# A nanobody at the strands and loops of FliW

An arginine stands out from a strand of the flagellar assembly protein FliW of Arthrobacter, offering a long flank for packing and a charged tip for hydrogen bonds. The starting nanobody lies across it and the surrounding loops. Every structure and outcome described here is computed rather than measured.

The target is: MSVVELPVPAQLLFVAPPPGLEPAVKFTLAAIADATGLFSLTANDGSARLYLVDAATHLPHYTPQLDDTELSSIGTDAAGVTVLVVVNPGVQSTVNLAAPLLLNSQSGSCAQVILETGDWPLRAPLTPAG

The starting binder is: QVQLVESGGGSVQAGGSLRLSCAASGVTDSINTMGWFRQAPGKQREFVAAINLRTGGTYYADSVKGRFTITRDNAKNTMYLQMDSLKPEDTAVYYCNALSLPSIDRIQEYWGQGTQVTVSS

Predicted complex (target, then binder):
């Protein structure tokens, strides 16, 4: 699992629309300054904006089993994949560990996958990386 | 807390221009990003434009690129949206939005009350 290494702002192309955001597949990923590993993800058609954390940076114990078919669909493997996790803003921010975004940092190809194993919570507390 | 107040909405003929303003007040030190969303009757709220206050980077939805420009007046703690070449499809309530980031575990969004923009053909 790799950190985000592509220059931002970057165009991402989802192989299929993220669940609930149909038909959007073109998104812009932008870094949030002064918050290393925090990004915004905005649909180019304006239909959605999400906030993401780089799991390698902020969730070092997050070890989901990722399907090789999903990784191949975006042109990467388990060693090369960048994992981004949706942040729910709030007075205590939470993260959705059940539905990570998989990113190929070389190509900008992306997919959101729903993890059906491992009992990953939809709203885990986000703790500062220290 | 942050309070956001929009102004500058109104009615204009297609092809015309409007300038929206959003004044931020309260605890504004941790505001990282400001932007605009809009919602037309019967539609979901959609992103329009944003500006990152640390870098000055701007971002636009495809439907407004080249027609809308987001800027900030640092002296007045105010963000602007210049809307040119307006179309009837731009008719909506426009909401100011701010992202406050005192720490990574306290990411907070604030919304204004909205200002109506109506573009007649």
């Amino acid at each position: 699992m790799s950190v985000v290494e592509l220059p931002v702002p970057a165009q991402l192309l989802f192989v299929a629309p993220p669940p609930g955001l149909e038909p959007a597949v073109k998104f812009t990923l932008a870094a949030i300054a002064d918050a290393t590993g925090l990004f915004s993800l905005t649909a180019n058609d304006g239909s959605a904006r999400l906030y993401l954390v780089d799991a390698a940076t902020h969730l070092p114990h997050y070890t989901p089993q990722l399907d090789d078919t999903e990784l191949s669909s975006i042109g990467t493997d388990a060693a090369g994949v960048t994992v981004l996790v949706v942040v729910n803003p709030g007075v205590q921010s939470t993260v959705n560990l059940a539905a990570p975004l998989l990113l190929n940092s070389q190509s900008g190809s992306c997919a959101q996958v729903i993890l059906e194993t491992g009992d990953w919570p939809l709203r885990a507390p986000l703790t500062p990386a220290g | 807390q942050v309070q956001l107040v929009e102004s500058g909405g109104g009615s204009v003929q297609a092809g015309g221009s409007l300038r929206l303003s959003c004044a931020a007040s309260g605890v504004t030190d941790s505001i990282n990003t400001m932007g605009w969303f809009r919602q037309a009757p019967g539609k979901q709220r959609e992103f329009v434009a944003a500006i990152n206050l640390r870098t000055g980077g701007t971002y636009y939805a495809d439907s407004v690129k080249g027609r809308f420009t987001i800027t900030r007046d640092n002296a007045k703690n105010t963000m602007y949206l210049q809307m040119d070449s307006l179309k009837p499809e731009d008719t909506a309530v426009y909401y100011c939005n701010a992202l406050s980031l005192p720490s990574i575990d306290r990411i907070q969004e604030y919304w204004g009350q909205g200002t109506q923009v109506t573009v007649s053909s």

Numbering is sequential along each chain. Each candidate is built on, and compared with, the current lead, initially the starting binder.

## The CDR3 loop

With histidine in place of Leu101 and threonine in place of Arg106, the binder's predicted hold is far weaker. Leu101 packs against the target's Ala35 and Leu38, while Arg106 only grazes the target. The variant has no reliable pose, and neither replacement can be singled out.

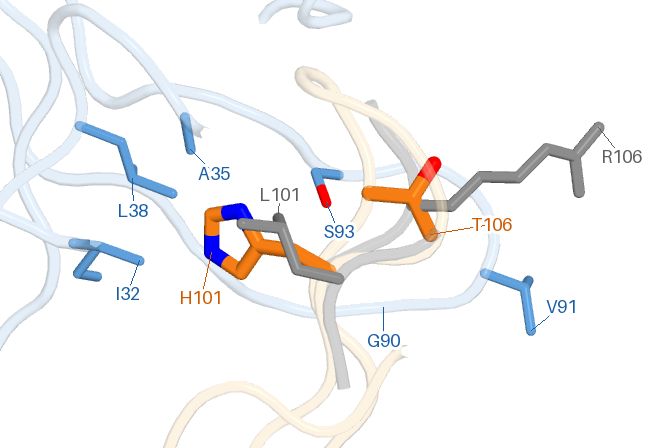
Histidine at 101 and threonine at 106, overlaid on the earlier pose near the target's Ala35, Leu38 and Val91, with old side chains gray, new ones orange and target residues blue. Dashes in these pictures mark polar contacts in a single prediction; only those that persist from model to model count as bonds in the text.

Per the model, binding after isoleucine in place of Thr28 and tyrosine in place of Asp105 moves upward. Position 28 makes no steady contact either way. Asp105 bonds to the target's Ser93 through its backbone; tyrosine keeps one such bond and adds packing against the target's Leu126 and Pro128. This added contact plausibly explains the gain, although the replacements are not separated. Both enter the current lead.

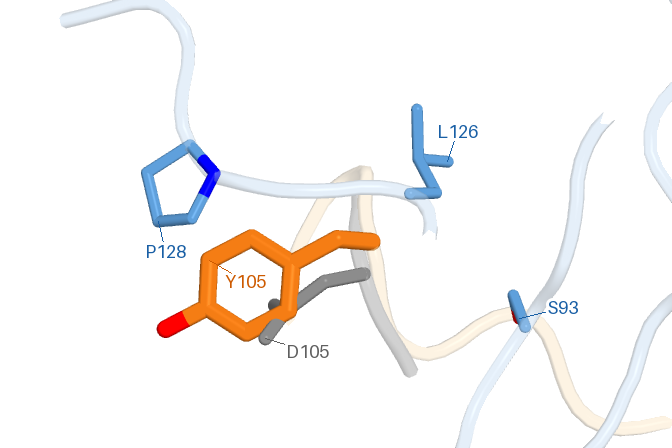
Tyrosine in place of Asp105, with the target's Ser93, Leu126 and Pro128.

Were the binder to take on lysine in place of both Leu101 and Arg106, the result would be a large predicted loss of binding. No dependable pose emerges. The pair puts a charge where leucine meets the target's nonpolar Leu38, and removes the arginine now hydrogen-bonded to the backbone of the target's Val91. Either could matter.

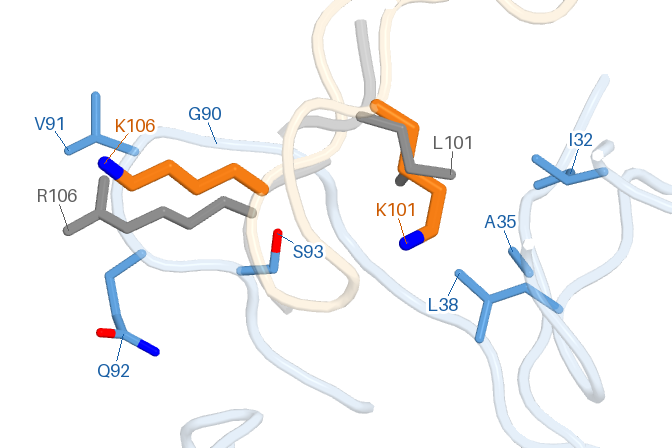
Lysines at 101 and 106, with the target's Ala35, Leu38 and Val91.

## Around the target's Arg49 and Tyr51

Under arginine in place of Ala50, the modelled interface becomes much weaker. The alanine lightly touches the target's Arg49, and the variant cannot be placed with confidence. A long, positive side chain probably crowds and repels that arginine.

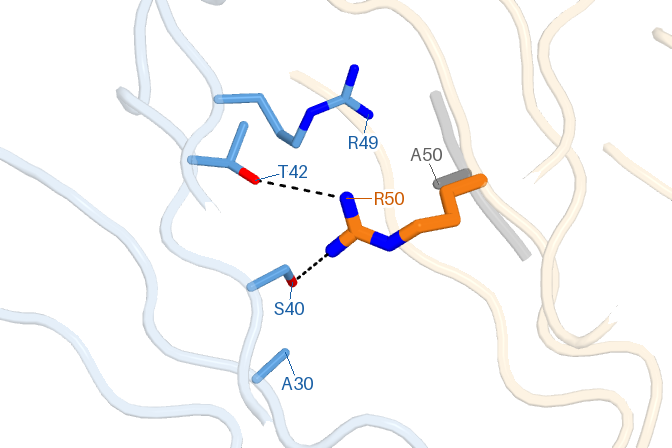
Arginine in place of Ala50, with the target's Thr42 and Arg49.

With isoleucine in place of Leu99 and glycine in place of Arg106, the computed hold is far weaker, and the pose is uncertain. Leu99 rests against the target's Tyr51, a fit that earlier branching could disturb. Glycine gives up the arginine's bond to the target's Val91 and may loosen the loop. Their shares in the loss are unknown.

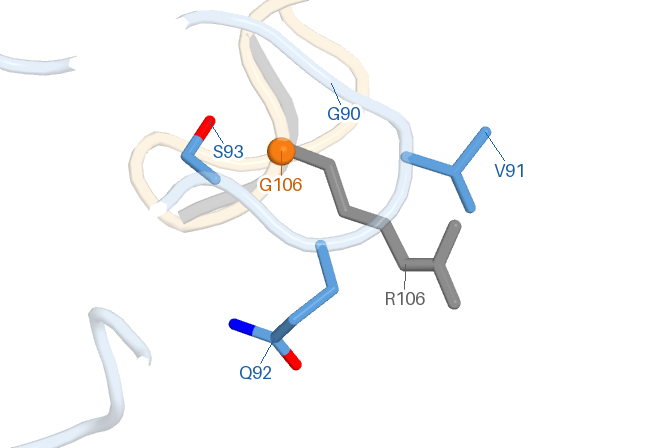
Glycine in place of Arg106, with the target's Gly90 through Ser93.

## The target's C-terminal loop and Leu38

Per the model, binding after leucine in place of Tyr105 moves downward. Leucine still meets the target's Leu126 and gains packing and a backbone hydrogen bond at Thr127, but loses Pro128 and Ser93. The binder's Glu109 also stops packing against the target's Tyr51. Nonpolar character alone seems insufficient; the tyrosine's reach or flat ring probably matters.

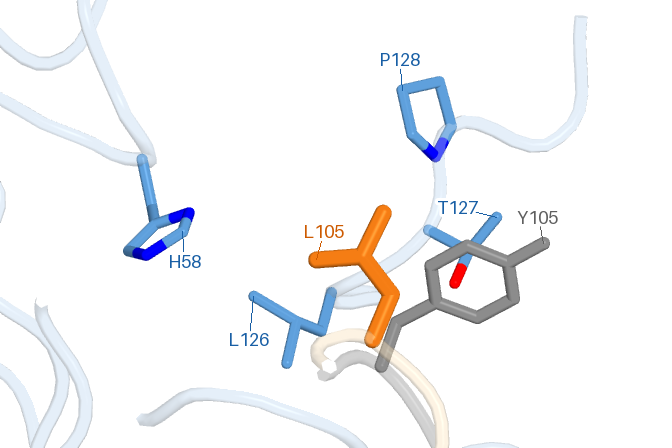
Leucine in place of Tyr105, with the target's His58 and Leu126 through Pro128.

Were the binder to take on valine in place of Thr33 and phenylalanine in place of Tyr105, predicted binding would fall sharply. Each replacement removes a hydroxyl, one near the target's Arg49 and the other near its Leu126 and Pro128. With no trustworthy pose, the contacts cannot say which matters.

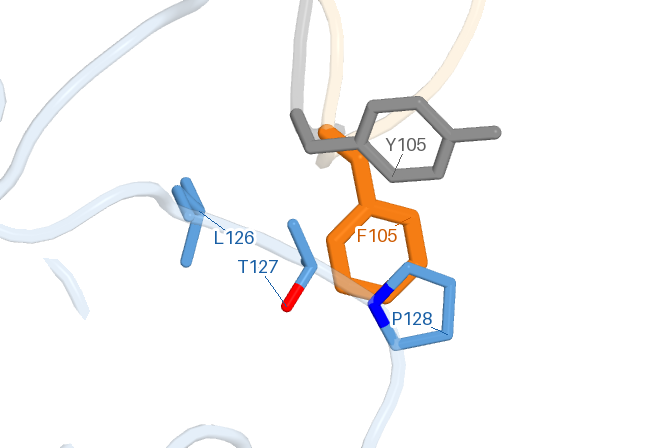
Phenylalanine in place of Tyr105, with the target's Leu126 through Pro128.

Under phenylalanine in place of Leu101, the modelled interface becomes much weaker, with no settled pose. This replacement comes alone and keeps the position nonpolar, which suggests that the space beside the target's Leu38 suits leucine's shape better than a rigid ring.

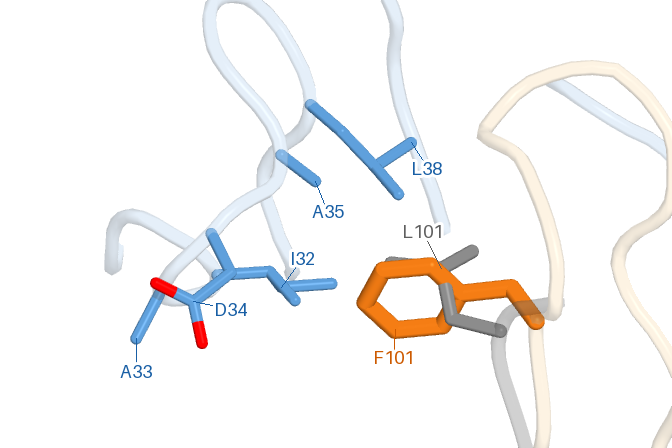
Phenylalanine in place of Leu101, with the target's Ile32, Ala35 and Leu38.

With valine in place of Ile104 and aspartate in place of Glu109, the predicted hold is stronger. In the current lead, Ile104 touches the target's Ala35 and His58; valine touches Leu38 and His58. Aspartate trades glutamate's hydrogen bond and packing at the target's Tyr51 for contact with its Pro89. The binder's Tyr105 gains a hydrogen bond to the target's His58, and Leu101 regains contact with the target's Ala35. The two shorter side chains may together let CDR3 settle more closely, and both are carried forward.

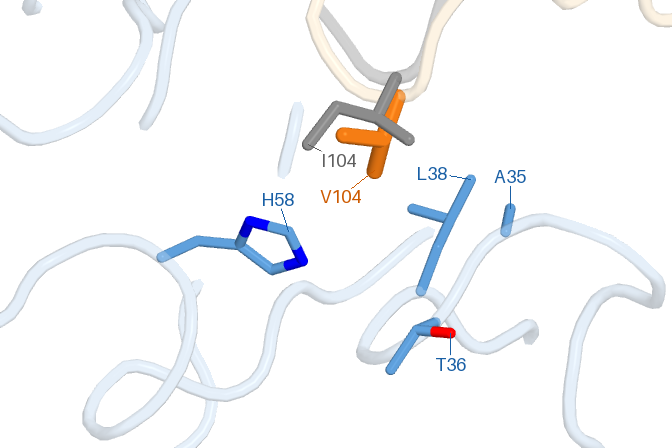
Valine in place of Ile104, with the target's Ala35, Leu38 and His58.

Per the model, binding after valine in place of Thr33 and histidine in place of Tyr105 moves steeply downward, leaving no credible pose. The tyrosine now spans the target's His58 and Leu126 through Pro128, which a smaller ring may not manage. Val33 also accompanied the phenylalanine, however, and could account for both losses.

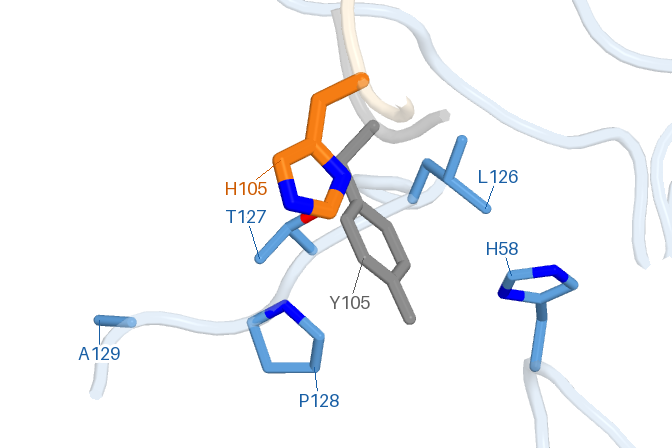
Histidine in place of Tyr105, with the target's His58 and Leu126 through Pro128.

## CDR2 and the target's Ala33

Were the binder to take on serine in place of Thr55, the result would be an improvement in predicted binding. Both residues merely brush the target's Ala33, so the contacts do not explain the gain. Ser55 joins the current lead.

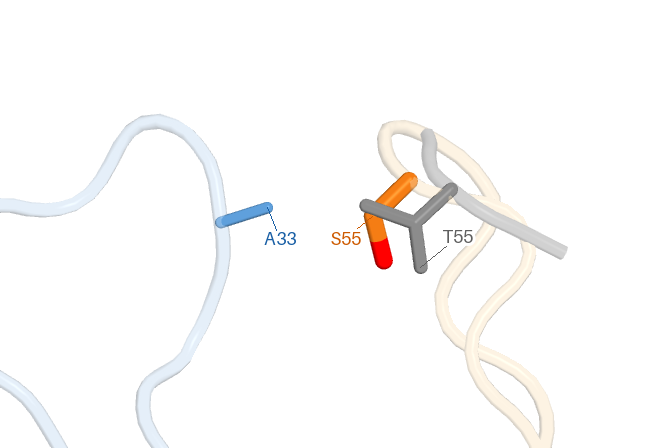
Serine in place of Thr55, with the target's Ala33.

Under glutamine in place of Asn52, the modelled interface stays about as strong. Asparagine only skims the target's Ile32 and Ala33, whereas the longer amide hydrogen-bonds to the backbone of its Ala31 and Ala33. The binder's Leu101 loses the target's Ala35, perhaps offsetting these bonds. The current lead keeps asparagine.

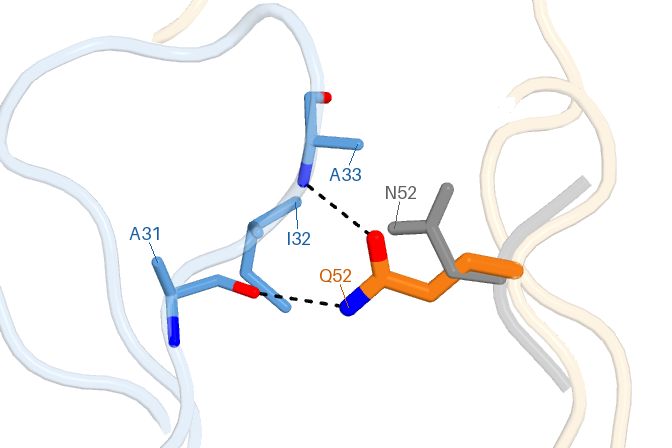
Glutamine in place of Asn52, with the target's Ala31 through Ala33.

With valine in place of Ala50 and glycine in place of Ser55, the computed hold is weaker. Valine packs against the target's Arg49, but glycine has no steady contact, and the binder's Tyr59 shifts from the target's Ala30 to its Thr28 and Thr42. Added bulk or added flexibility may be displacing CDR2.

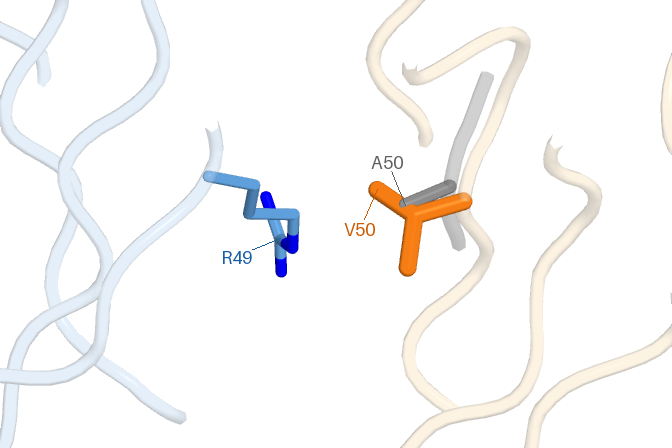
Valine in place of Ala50, with the target's Arg49.

## The target's Ala35 loop and His58

Per the model, binding after tyrosine in place of Leu101 drops a long way. Leucine's fit against the target's Ala35 and Leu38 gives way to an unresolved pose. As with phenylalanine, a ring appears ill suited to this space.

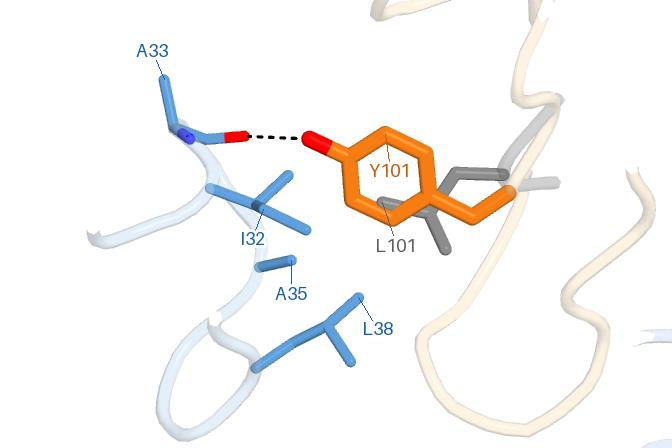
Tyrosine in place of Leu101, with the target's Ala35 and Leu38.

Were the binder to take on arginine in place of Tyr105 and tyrosine in place of Asp109, a large loss of binding would be expected. No firm pose results. The pair removes the ring lying against the target's His58 and Pro128 and adds bulk beside its Pro89, and either could unseat CDR3.

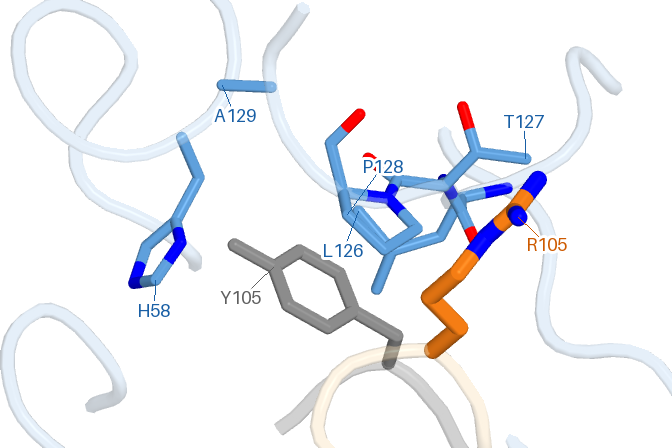
Arginine in place of Tyr105, overlaid on the earlier pose, with the target's His58 and Leu126 through Pro128.

Under lysine in place of Asn32 and valine in place of Thr33, the modelled interface becomes much weaker. Lysine loses asparagine's hydrogen bond to the backbone of the target's Ala33 and only grazes that loop. Valine packs against the target's Ile32, while the binder's Tyr105 loses its packing on the target's His58. Every candidate carrying Val33 fares poorly, though none carries it alone.

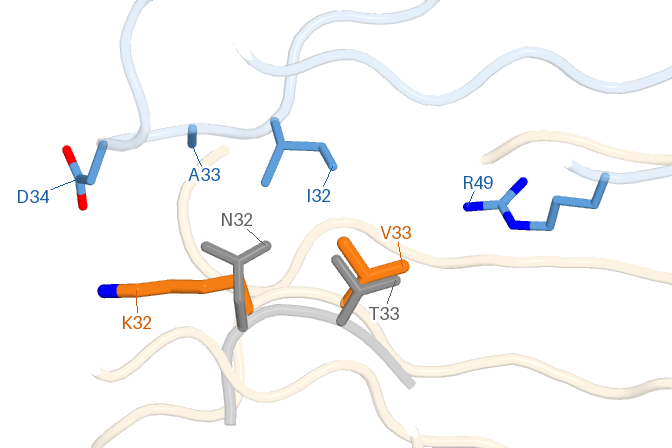
Lysine at 32 and valine at 33, with the target's Ile32, Ala33, Asp34 and Arg49.

With valine in place of Arg54 and glycine in place of Tyr105, the predicted hold is far weaker. Valine touches the target's Ala33 and Asp34 but cannot reproduce arginine's salt bridge to Asp34. Glycine gives up tyrosine's packing and its bond to the target's His58, and the binder's Val104 and Ile107 each lose a contact. Both replacements probably contribute.

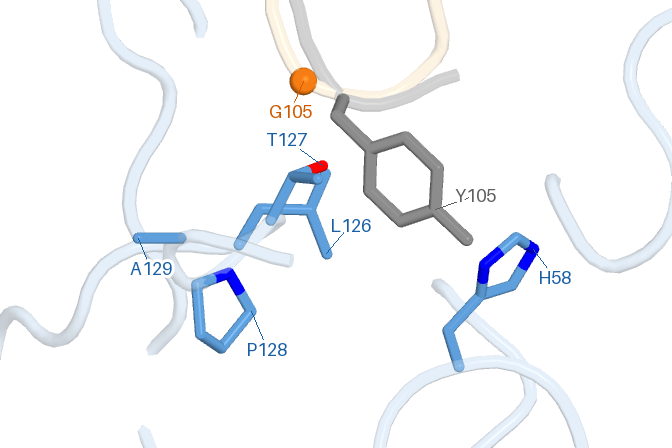
Glycine in place of Tyr105, with the target's His58 and Leu126 through Pro128.

## The whole interface

The best design carries Ile28, Ser55, Val104, Tyr105 and Asp109. It is predicted to bind far better than the starting binder, with a confidently modelled interface.

Its sequence is: QVQLVESGGGSVQAGGSLRLSCAASGVIDSINTMGWFRQAPGKQREFVAAINLRSGGTYYADSVKGRFTITRDNAKNTMYLQMDSLKPEDTAVYYCNALSLPSVYRIQDYWGQGTQVTVSS

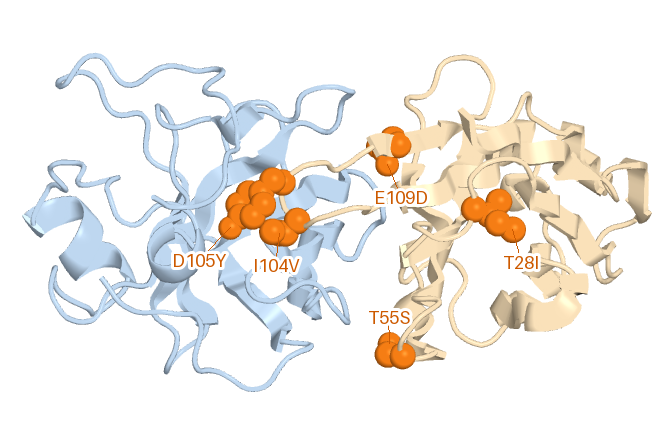
The final complex, with the target pale blue, the binder pale orange and side chains that differ from the start as orange spheres.

The predictions favor an aliphatic cluster around the target's Leu38, formed by the binder's Leu101, Val104 and Ile107, with Tyr105 reaching the target's His58 and C-terminal loop. They also favor short side chains at binder positions 50, 55 and 109, and retaining Asn32 for the target's Ala33 backbone and Arg54 for its Asp34, although only serine at 55 is supported by a gain on its own. The framework's Phe37 and Phe47, never varied, flank the target's Arg49, and Leu99 covers its Tyr51.

The clearest things to avoid are aromatic rings at 101, arginine at 50 and leucine in place of Tyr105. Replacing Thr33 or Arg106 also looks risky, though that evidence comes entirely from paired replacements.